The target is COMPASS component SHG1 from Saccharomyces cerevisiae.

Target sequence: MAYNQEDSKRLSDKYKKEGHFDKLKREILSNPWNNTEENSESFEQALRKRVASTVKEMVNEDEELIFKNRGLTSALIESQLVKDNYLKLGSKMEGDNGDGEKKFDLDVYVRSKLQDPKLLEMIKGQLQETLNSYEEEANGST

Starting minibinder sequence: SIELKRAPKAIIQLIVSAALGDAVDRVLGERRGEGGRHHDPGAERRYERVFELFFKFLVKYVLN

Co-folded model of the target and the binder:
Amino acid sequence: MAYNQEDSKRLSDKYKKEGHFDKLKREILSNPWNNTEENSESFEQALRKRVASTVKEMVNEDEELIFKNRGLTSALIESQLVKDNYLKLGSKMEGDNGDGEKKFDLDVYVRSKLQDPKLLEMIKGQLQETLNSYEEEANGST
Amino acid sequence: SIELKRAPKAIIQLIVSAALGDAVDRVLGERRGEGGRHHDPGAERRYERVFELFFKFLVKYVLN
């Protein structure tokens, strides 16, 4: 039986209500990006720190950015980051010597999560649970 | 299995855009002397959109 658009929205809402979406968000944001070191900072912490550092650097180099609309300043900075495929976010921060430490790389991290078989199996199980629960409600059992 | 050739770029752009908007709000607020006022309701919505997109790509891989 094919699911219509209303069924898809109800399934998505039920998936979120069961807490699965929040668990997915925690698995991506709160996990460390550098698994080679224990107690390394989370992906979210590293991303926020590196983006903030880049914004401060670019504003110091071009102080006119301070007085533009925030949307315009964001767009100008983002265009610079896109030019090098966001490699600037993986640059050495103050104090790094290039001693072979793993670089922060958004593409690597996002791809590793999207292709992680443990994550995919978890999502598959959660979707099956949500679908089974949805079908039980449709049959009016509770 | 499914190959990821284009999807990370769109997700990466949304993730960076969300973090960038938040960082710009803070840095410009501090430099303009707007201290004490948080401008924040859009930042949480931008993160929700990122994870909705992430979820759609994962479901596509799982359900075909």

All structures and binding outcomes described here are computed predictions, not measurements.

## Step 1: R31V

The replacement R31V, in the binder's first helix, is predicted to be tolerated. Arg31 hydrogen-bonds to the target's Asn60, forms a salt bridge with Glu63 and rests against Ile66. Valine keeps only the Ile66 contact, which suggests that the two polar links add little. The starting design remains the parent sequence, the best so far and the basis for the next comparison.

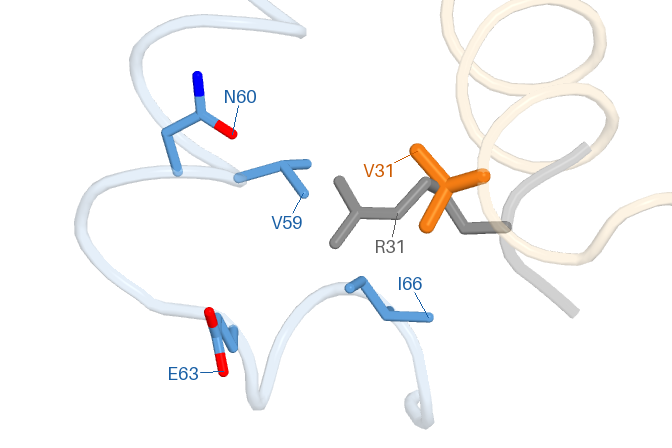
R31V, with the old side chain in gray, the new one in orange, and target residues Val59, Asn60, Glu63 and Ile66 in blue. Only one of the repeated predictions is pictured each time, with dashes for its possible hydrogen bonds; the text goes by what most predictions agree on, which may be fewer bonds.

## Step 2: K5Y, S17H, R26E, L63I

Together, K5Y, S17H, R26E and L63I come out level with the parent sequence. In the first helix, His17 gains a hydrogen bond to the target's Glu78, which serine only grazed. Binder position 5 still just brushes the target's Arg111, while positions 26 and 63 have no stable partner before or after. An added hydrogen bond need not improve a design, and the set is dropped.

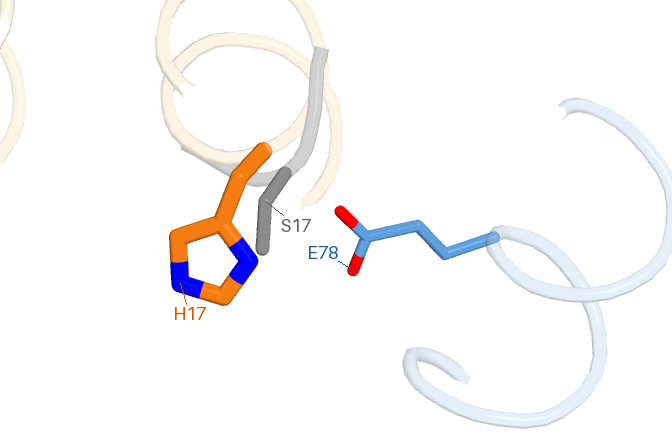
S17H beside target Glu78.

## Step 3: E52F

E52F, in the second helix, is predicted to boost binding. Glu52 forms a salt bridge with the target's Lys16, whereas phenylalanine lies along Ser8, Lys9 and Ser12 of that target helix. The binder's Ile11 and Leu14 also gain contact with target Phe21. Covering this surface with a ring is apparently worth more than the ion pair, even though the residues beneath it are polar. Phe52 is carried forward.

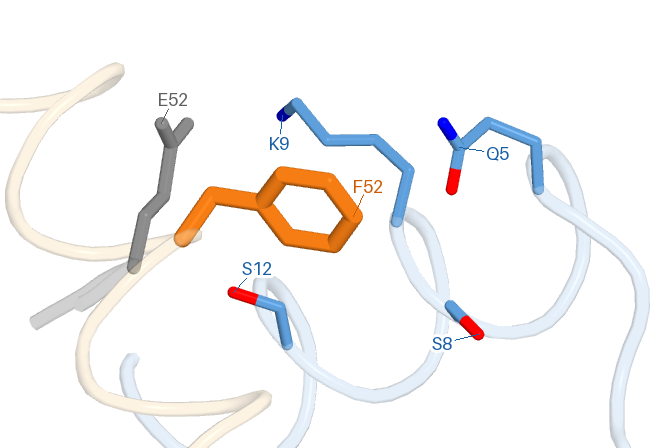
E52F with target Gln5, Ser8, Lys9 and Ser12, the old binder overlaid on the new pose.

## Step 4: I15D, R31I, F51S, Y61W

The combination of I15D, R31I, F51S and Y61W is predicted to be severely damaging. Ile15 touches the target's Leu29; aspartate puts a charge beside Leu29 and Leu47, close to the like-charged Glu44. In the second helix, Phe51 spans target Ser12, Tyr15, Lys16 and Phe21, but serine reaches only Phe21. Binder Ile31 and Trp61 each give up a hydrogen bond. The misplaced charge and missing ring are plausible causes, though neither is isolated. None is kept.

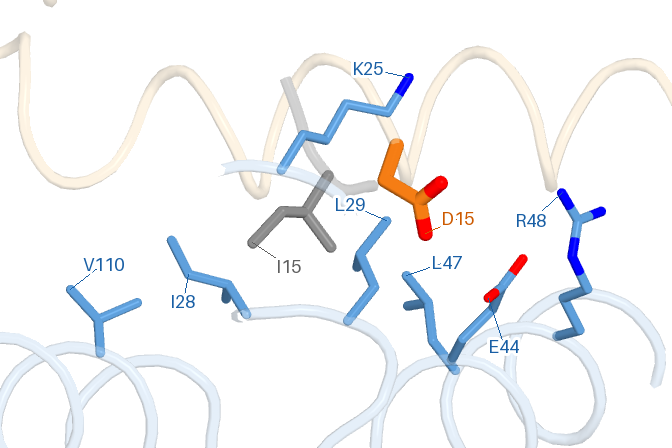
I15D among target residues including Leu29, Glu44 and Leu47.

## Step 5: A7T, A19F, L20R, F52R

With A7T, A19F, L20R and F52R, predicted binding is about unchanged. In the first helix, Thr7 adds hydrogen bonds to target Asp107 and the Arg111 backbone, Phe19 extends to target Leu29 and Glu44, and Arg20 pairs with target Glu78. Arg52, however, retains only Lys9 of the ring's target partners. Gains and losses may cancel, and the parent sequence stands.

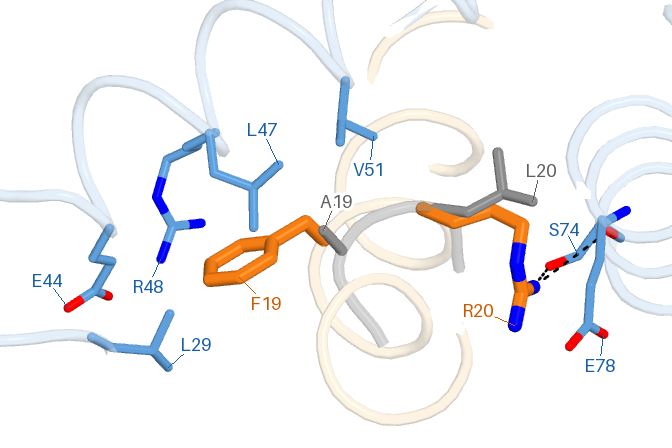
L20R and A19F with target Leu29, Glu44, Leu47, Arg48, Val51, Ser74 and Glu78.

## Step 6: K5R, P8A, L28F, H38F

The variant carrying K5R, P8A, L28F and H38F comes out ahead in the prediction. Phe28 keeps leucine's contacts with target Ile66, Arg70 and Thr73 and adds Asn69. In the binder's loop, Phe38 covers target Gly71 as well as Arg70. Position 8 shifts from target Leu114 to Arg111, and alanine generally suits a helix better than proline. Arg5 brings a like charge near that same target arginine. The credit cannot be divided, and all four join the parent sequence.

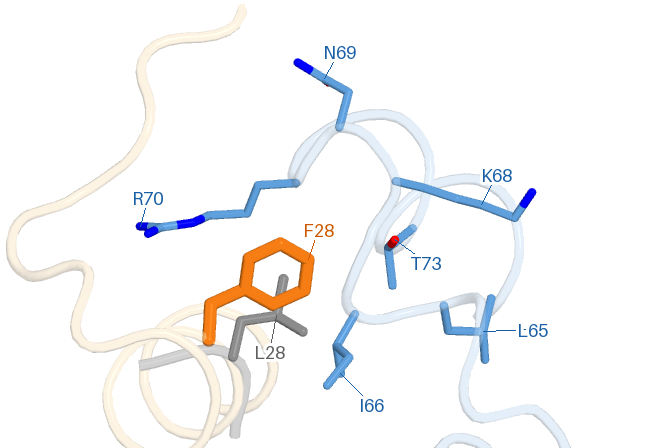
L28F with nearby target residues, including Ile66, Asn69, Arg70 and Thr73.

## Step 7: I15L

On its own, I15L is predicted to diminish binding sharply. This first-helix side chain moves from the target's Leu29 to Phe43, and the binder's Ile11 and Leu14 both lose target Phe21. Leucine differs from isoleucine only in where it branches, so the cost may come from a change in how the helix sits in this particular sequence. The variant is set aside.

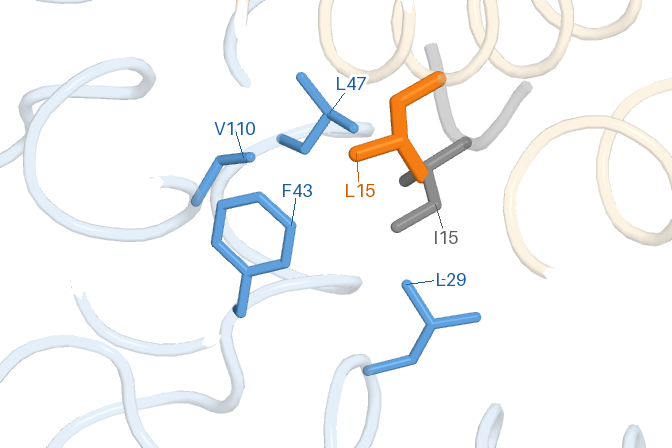
I15L with target Leu29, Phe43, Leu47 and Val110.

## Step 8: I15L, A18E, R26E, Y47R

Combining I15L with A18E, R26E and Y47R gives a better predicted binder. Leu15 now keeps the target's Leu29 and adds Lys25. Glu18 forms a salt bridge with that lysine, where alanine had no lasting contact. Glu26 only skims target Lys56, and Arg47 has no steady partner, although its neighbor Arg46 gains a salt bridge with target Glu78.

The effect of Leu15 evidently depends on its surroundings. Glu18 may hold the helix in place, but it is not tested alone. All four replacements are carried forward.

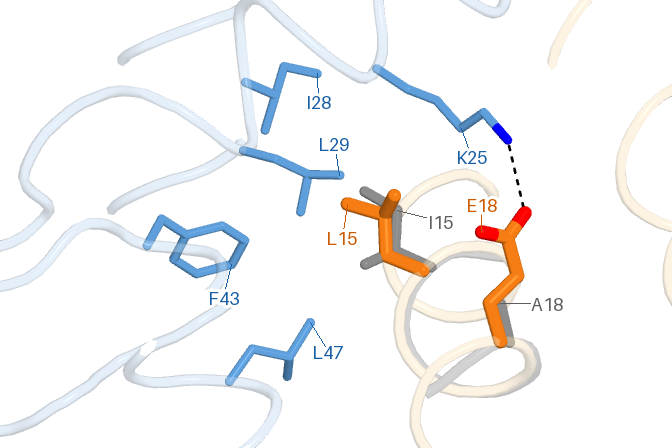
I15L and A18E with target Lys25, Ile28, Leu29, Phe43 and Leu47.

## Step 9: L20R

L20R makes little difference to the prediction. In the middle of the first helix, Leu20 lies against target Val51, Ile77 and Glu78. Arginine loses Val51 but touches Ile77 and Leu81, hydrogen-bonds to Ser74 and pairs with Glu78. Its long hydrocarbon stem probably stands in for leucine while its charged tip finds polar partners. Leu20 stays.

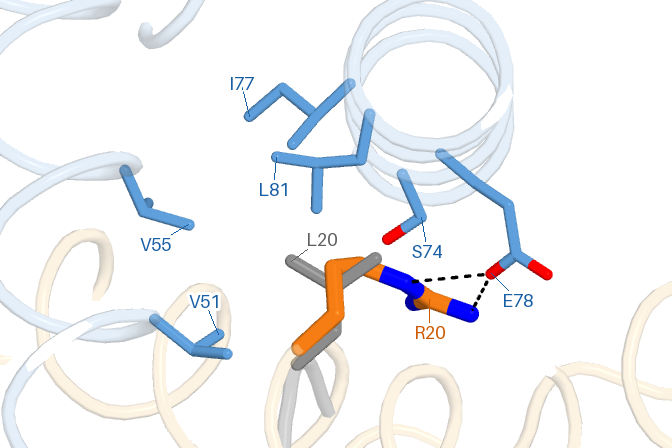
L20R with target Val51, Val55, Ser74, Ile77, Glu78 and Leu81.

## Step 10: Q13A

Q13A is predicted to be tolerated. Gln13, in the first helix, makes only glancing contact with target Glu78, Val82 and Tyr86, and alanine just reaches Tyr86. A side chain this peripheral seems to have little to lose by being shortened. The parent sequence is unchanged.

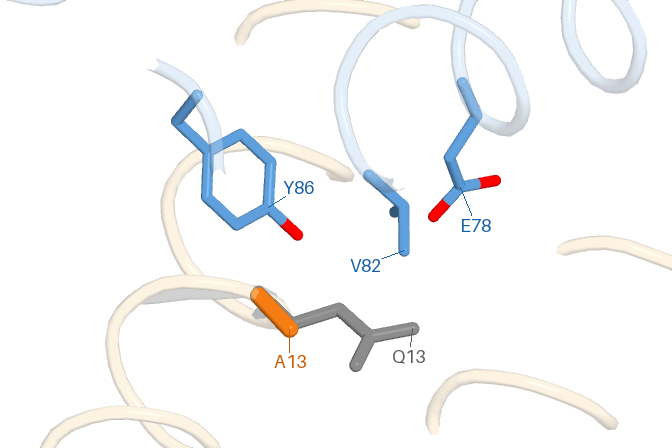
Q13A with target Glu78, Val82 and Tyr86.

## Step 11: F28W

F28W is slightly superior by the score. Toward the end of the first helix, both rings rest on the target's Ile66, Arg70 and Thr73. The larger indole may cover this patch a little more fully, though the unchanged partners do not establish a reason. Trp28 enters the parent sequence.

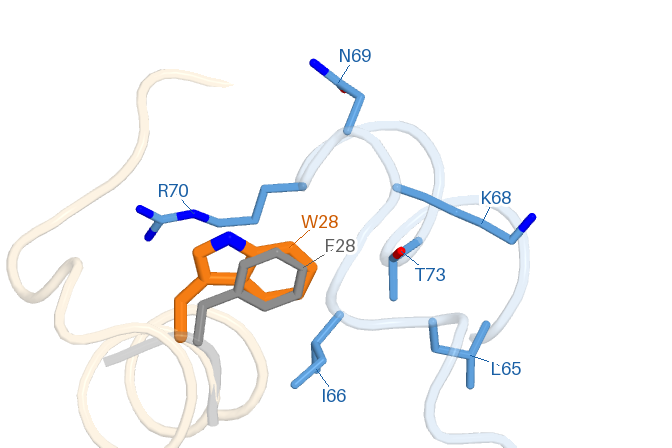
F28W with surrounding target residues, including Ile66, Arg70 and Thr73.

## Step 12: V16W, E18W, E30Q, F55H

The set V16W, E18W, E30Q and F55H falls far behind in the prediction. Trp16 adds target Val51 and Leu81 to valine's partners, and Trp18 reaches target Leu29 and Arg48. Yet the salt bridges from Glu18 to target Lys25 and from Glu30 to target Lys56 disappear, and His55 loses phenylalanine's contact with target Leu127. Lost charge pairing, crowding or the more polar ring could each contribute. The set is discarded.

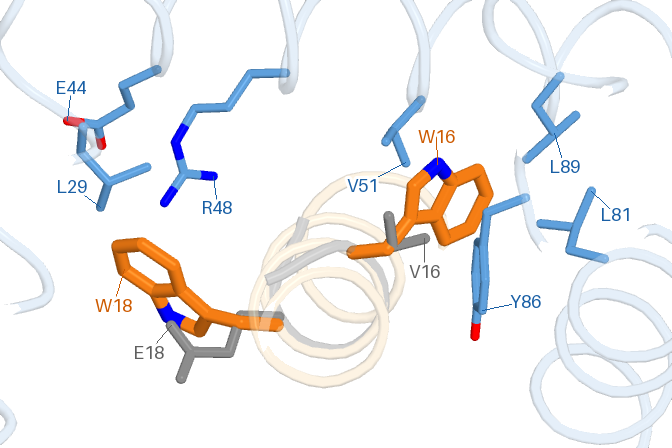
V16W and E18W with target Leu29, Glu44, Arg48, Val51, Leu81, Tyr86 and Leu89.

## Step 13: I12W, W28Q, R32L, F55L

Introducing I12W, W28Q, R32L and F55L yields a poorer predicted binder. Trp12 keeps isoleucine's target partners Tyr86, Leu106 and Val110 and adds a hydrogen bond to Asp107. Gln28 exchanges the ring's broad contact for a hydrogen bond to target Arg70. Leu32 cannot make arginine's bond to the target's Ile66 backbone, and Leu55 falls short of target Leu11 and Leu127. The loss of aromatic surface at binder positions 28 and 55 may outweigh any gain. None is retained.

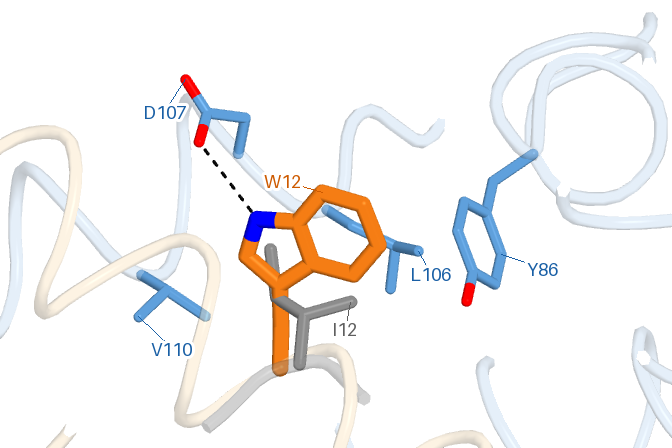
I12W with target Tyr86, Leu106, Asp107 and Val110.

## Step 14: E18Q, D25W, G36W, Y61F

E18Q, D25W, G36W and Y61F together are predicted to diminish binding greatly. Gln18 and Trp25 give up salt bridges with target Lys25 and Arg70, respectively. Phe61, lacking tyrosine's hydroxyl, loses the hydrogen bond to the target's Leu114 backbone. In the loop, Trp36 preserves glycine's backbone bond to target Arg70. The combined loss of polar links is a reasonable explanation, though the added bulk may also matter. The parent sequence stands.

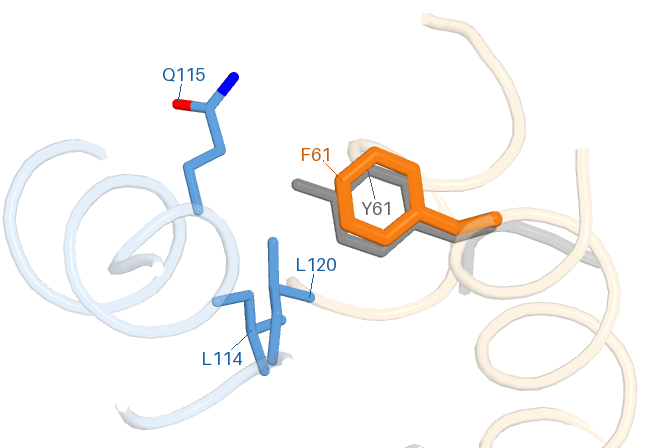
Y61F with target Leu114, Gln115 and Leu120.

## Step 15: W28Y

W28Y comes out about even in the prediction. Tyrosine covers the target's Ile66, Arg70 and Thr73, as tryptophan does, and adds hydrogen bonds to Thr73 and the backbone of Leu65 and Lys68. These may make up for its smaller ring, but they bring no clear advantage. Trp28 is kept.

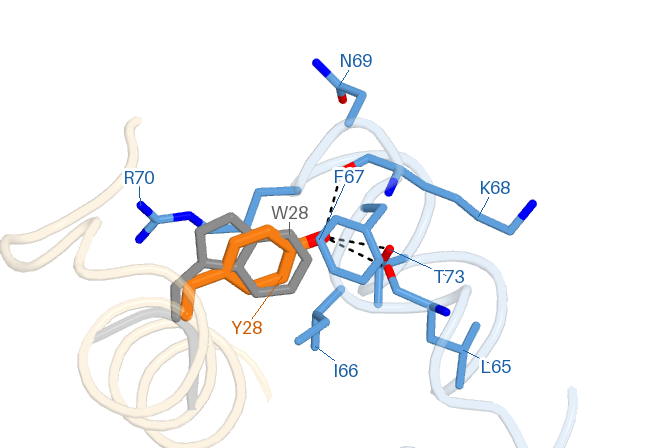
W28Y with target residues Leu65 through Arg70, and Thr73.

## Step 16: A8W, F38D, D40L, F51V

The variant with A8W, F38D, D40L and F51V is far inferior by the score. Asp38 gives up the ring's contact with target Gly71 and hardly reaches Arg70, which Leu40 now touches. Val51 keeps target Lys16 and Phe21 but loses Ser12. Trp8 meets target Arg111 as alanine did, while nearby binder Leu4 loses target Arg111, Leu114 and Gln115. With several patches disturbed, no single replacement can be blamed, and all are dropped.

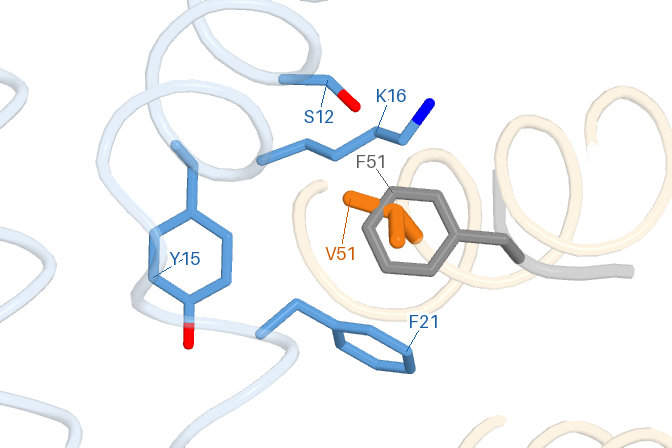
F51V with target Ser12, Tyr15, Lys16 and Phe21.

## Step 17: W28N

W28N is predicted to be damaging. The small, polar asparagine only grazes the target's Ile66 and Arg70 and no longer reaches Thr73. The salt bridge from binder Asp25 to target Arg70 also goes. This single replacement supports the inference that position 28 needs a large side chain to cover the patch, and perhaps to steady neighboring contacts. Trp28 stays.

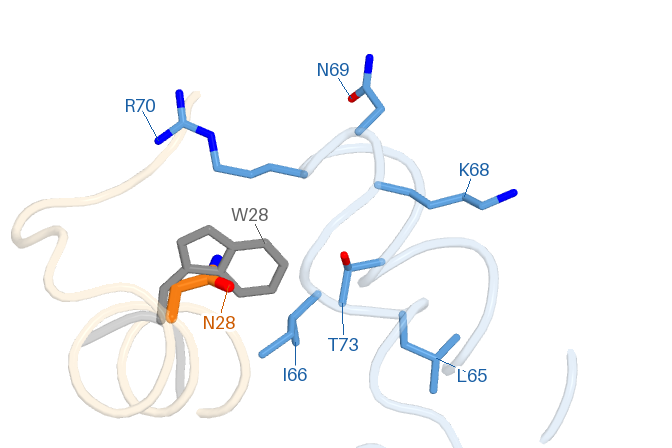
W28N with target residues including Ile66, Arg70 and Thr73.

## Step 18: D40L

D40L comes out behind in the prediction. Asp40, in the binder's loop, lies at the fringe of target Gly71 and Ser74, and leucine makes firmer contact with Gly71. The contacts do not explain the decline; aspartate may simply suit the loop better. Asp40 is retained.

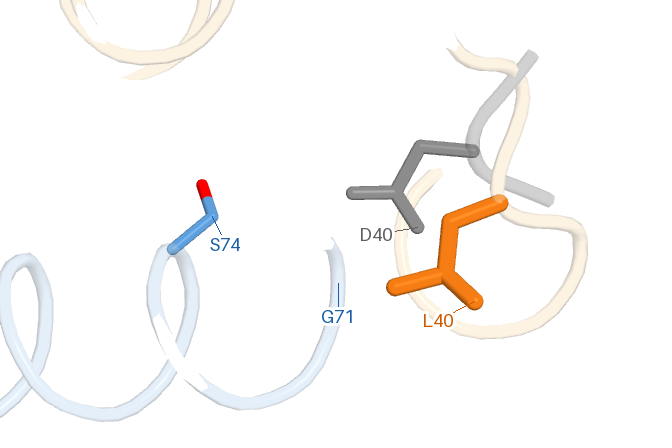
D40L with target Gly71 and Ser74.

## The resulting design

The best design overall is the parent sequence formed in step 11, a far better predicted binder than the start, with a confidently modelled interface. It carries K5R, P8A, I15L, A18E, R26E, L28W, H38F, Y47R and E52F.

Final sequence: SIELRRAAKAIIQLLVSEALGDAVDEVWGERRGEGGRFHDPGAERRRERVFFLFFKFLVKYVLN

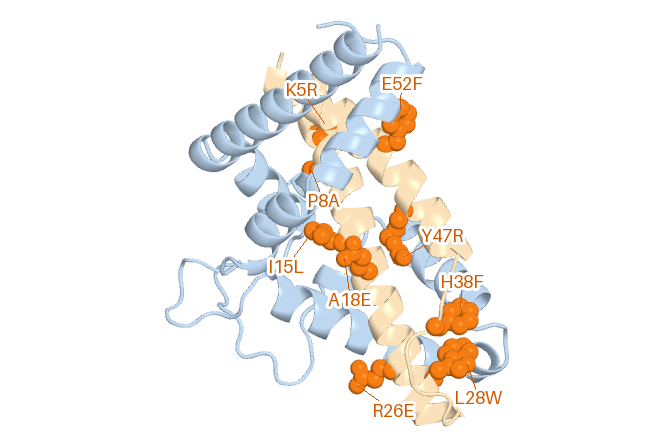
The final complex, with the target in pale blue, the binder in pale orange and side chains that differ from the start as orange spheres.

## What this target wants from a binder

The predictions most clearly favor aromatic side chains at two binder positions, both tested singly: phenylalanine at 52, against target Ser8 and Lys9, and tryptophan or tyrosine at 28, against target Ile66, Arg70 and Thr73. Grouped replacements also point to keeping the binder's Phe38, Phe51, Phe55 and Tyr61.

Along the first helix, the favored design uses aliphatic residues at 12, 15, 16 and 20 to meet largely hydrophobic target surface. Acidic residues at 18, 22, 25 and 30 pair with the target's Lys25, Arg48, Arg70 and Lys56, respectively, although none of these pairs is tested alone. There is room for alanine at binder position 13, arginine at 20 and valine at 31.

The predictions disfavor a small polar residue at binder position 28 and leucine at 40, as well as combinations that place a charge at 15, shrink Phe51 or strip away the acidic partners of the target's basic residues. Position 15 calls for particular care, since leucine there is favored only in the company of other replacements.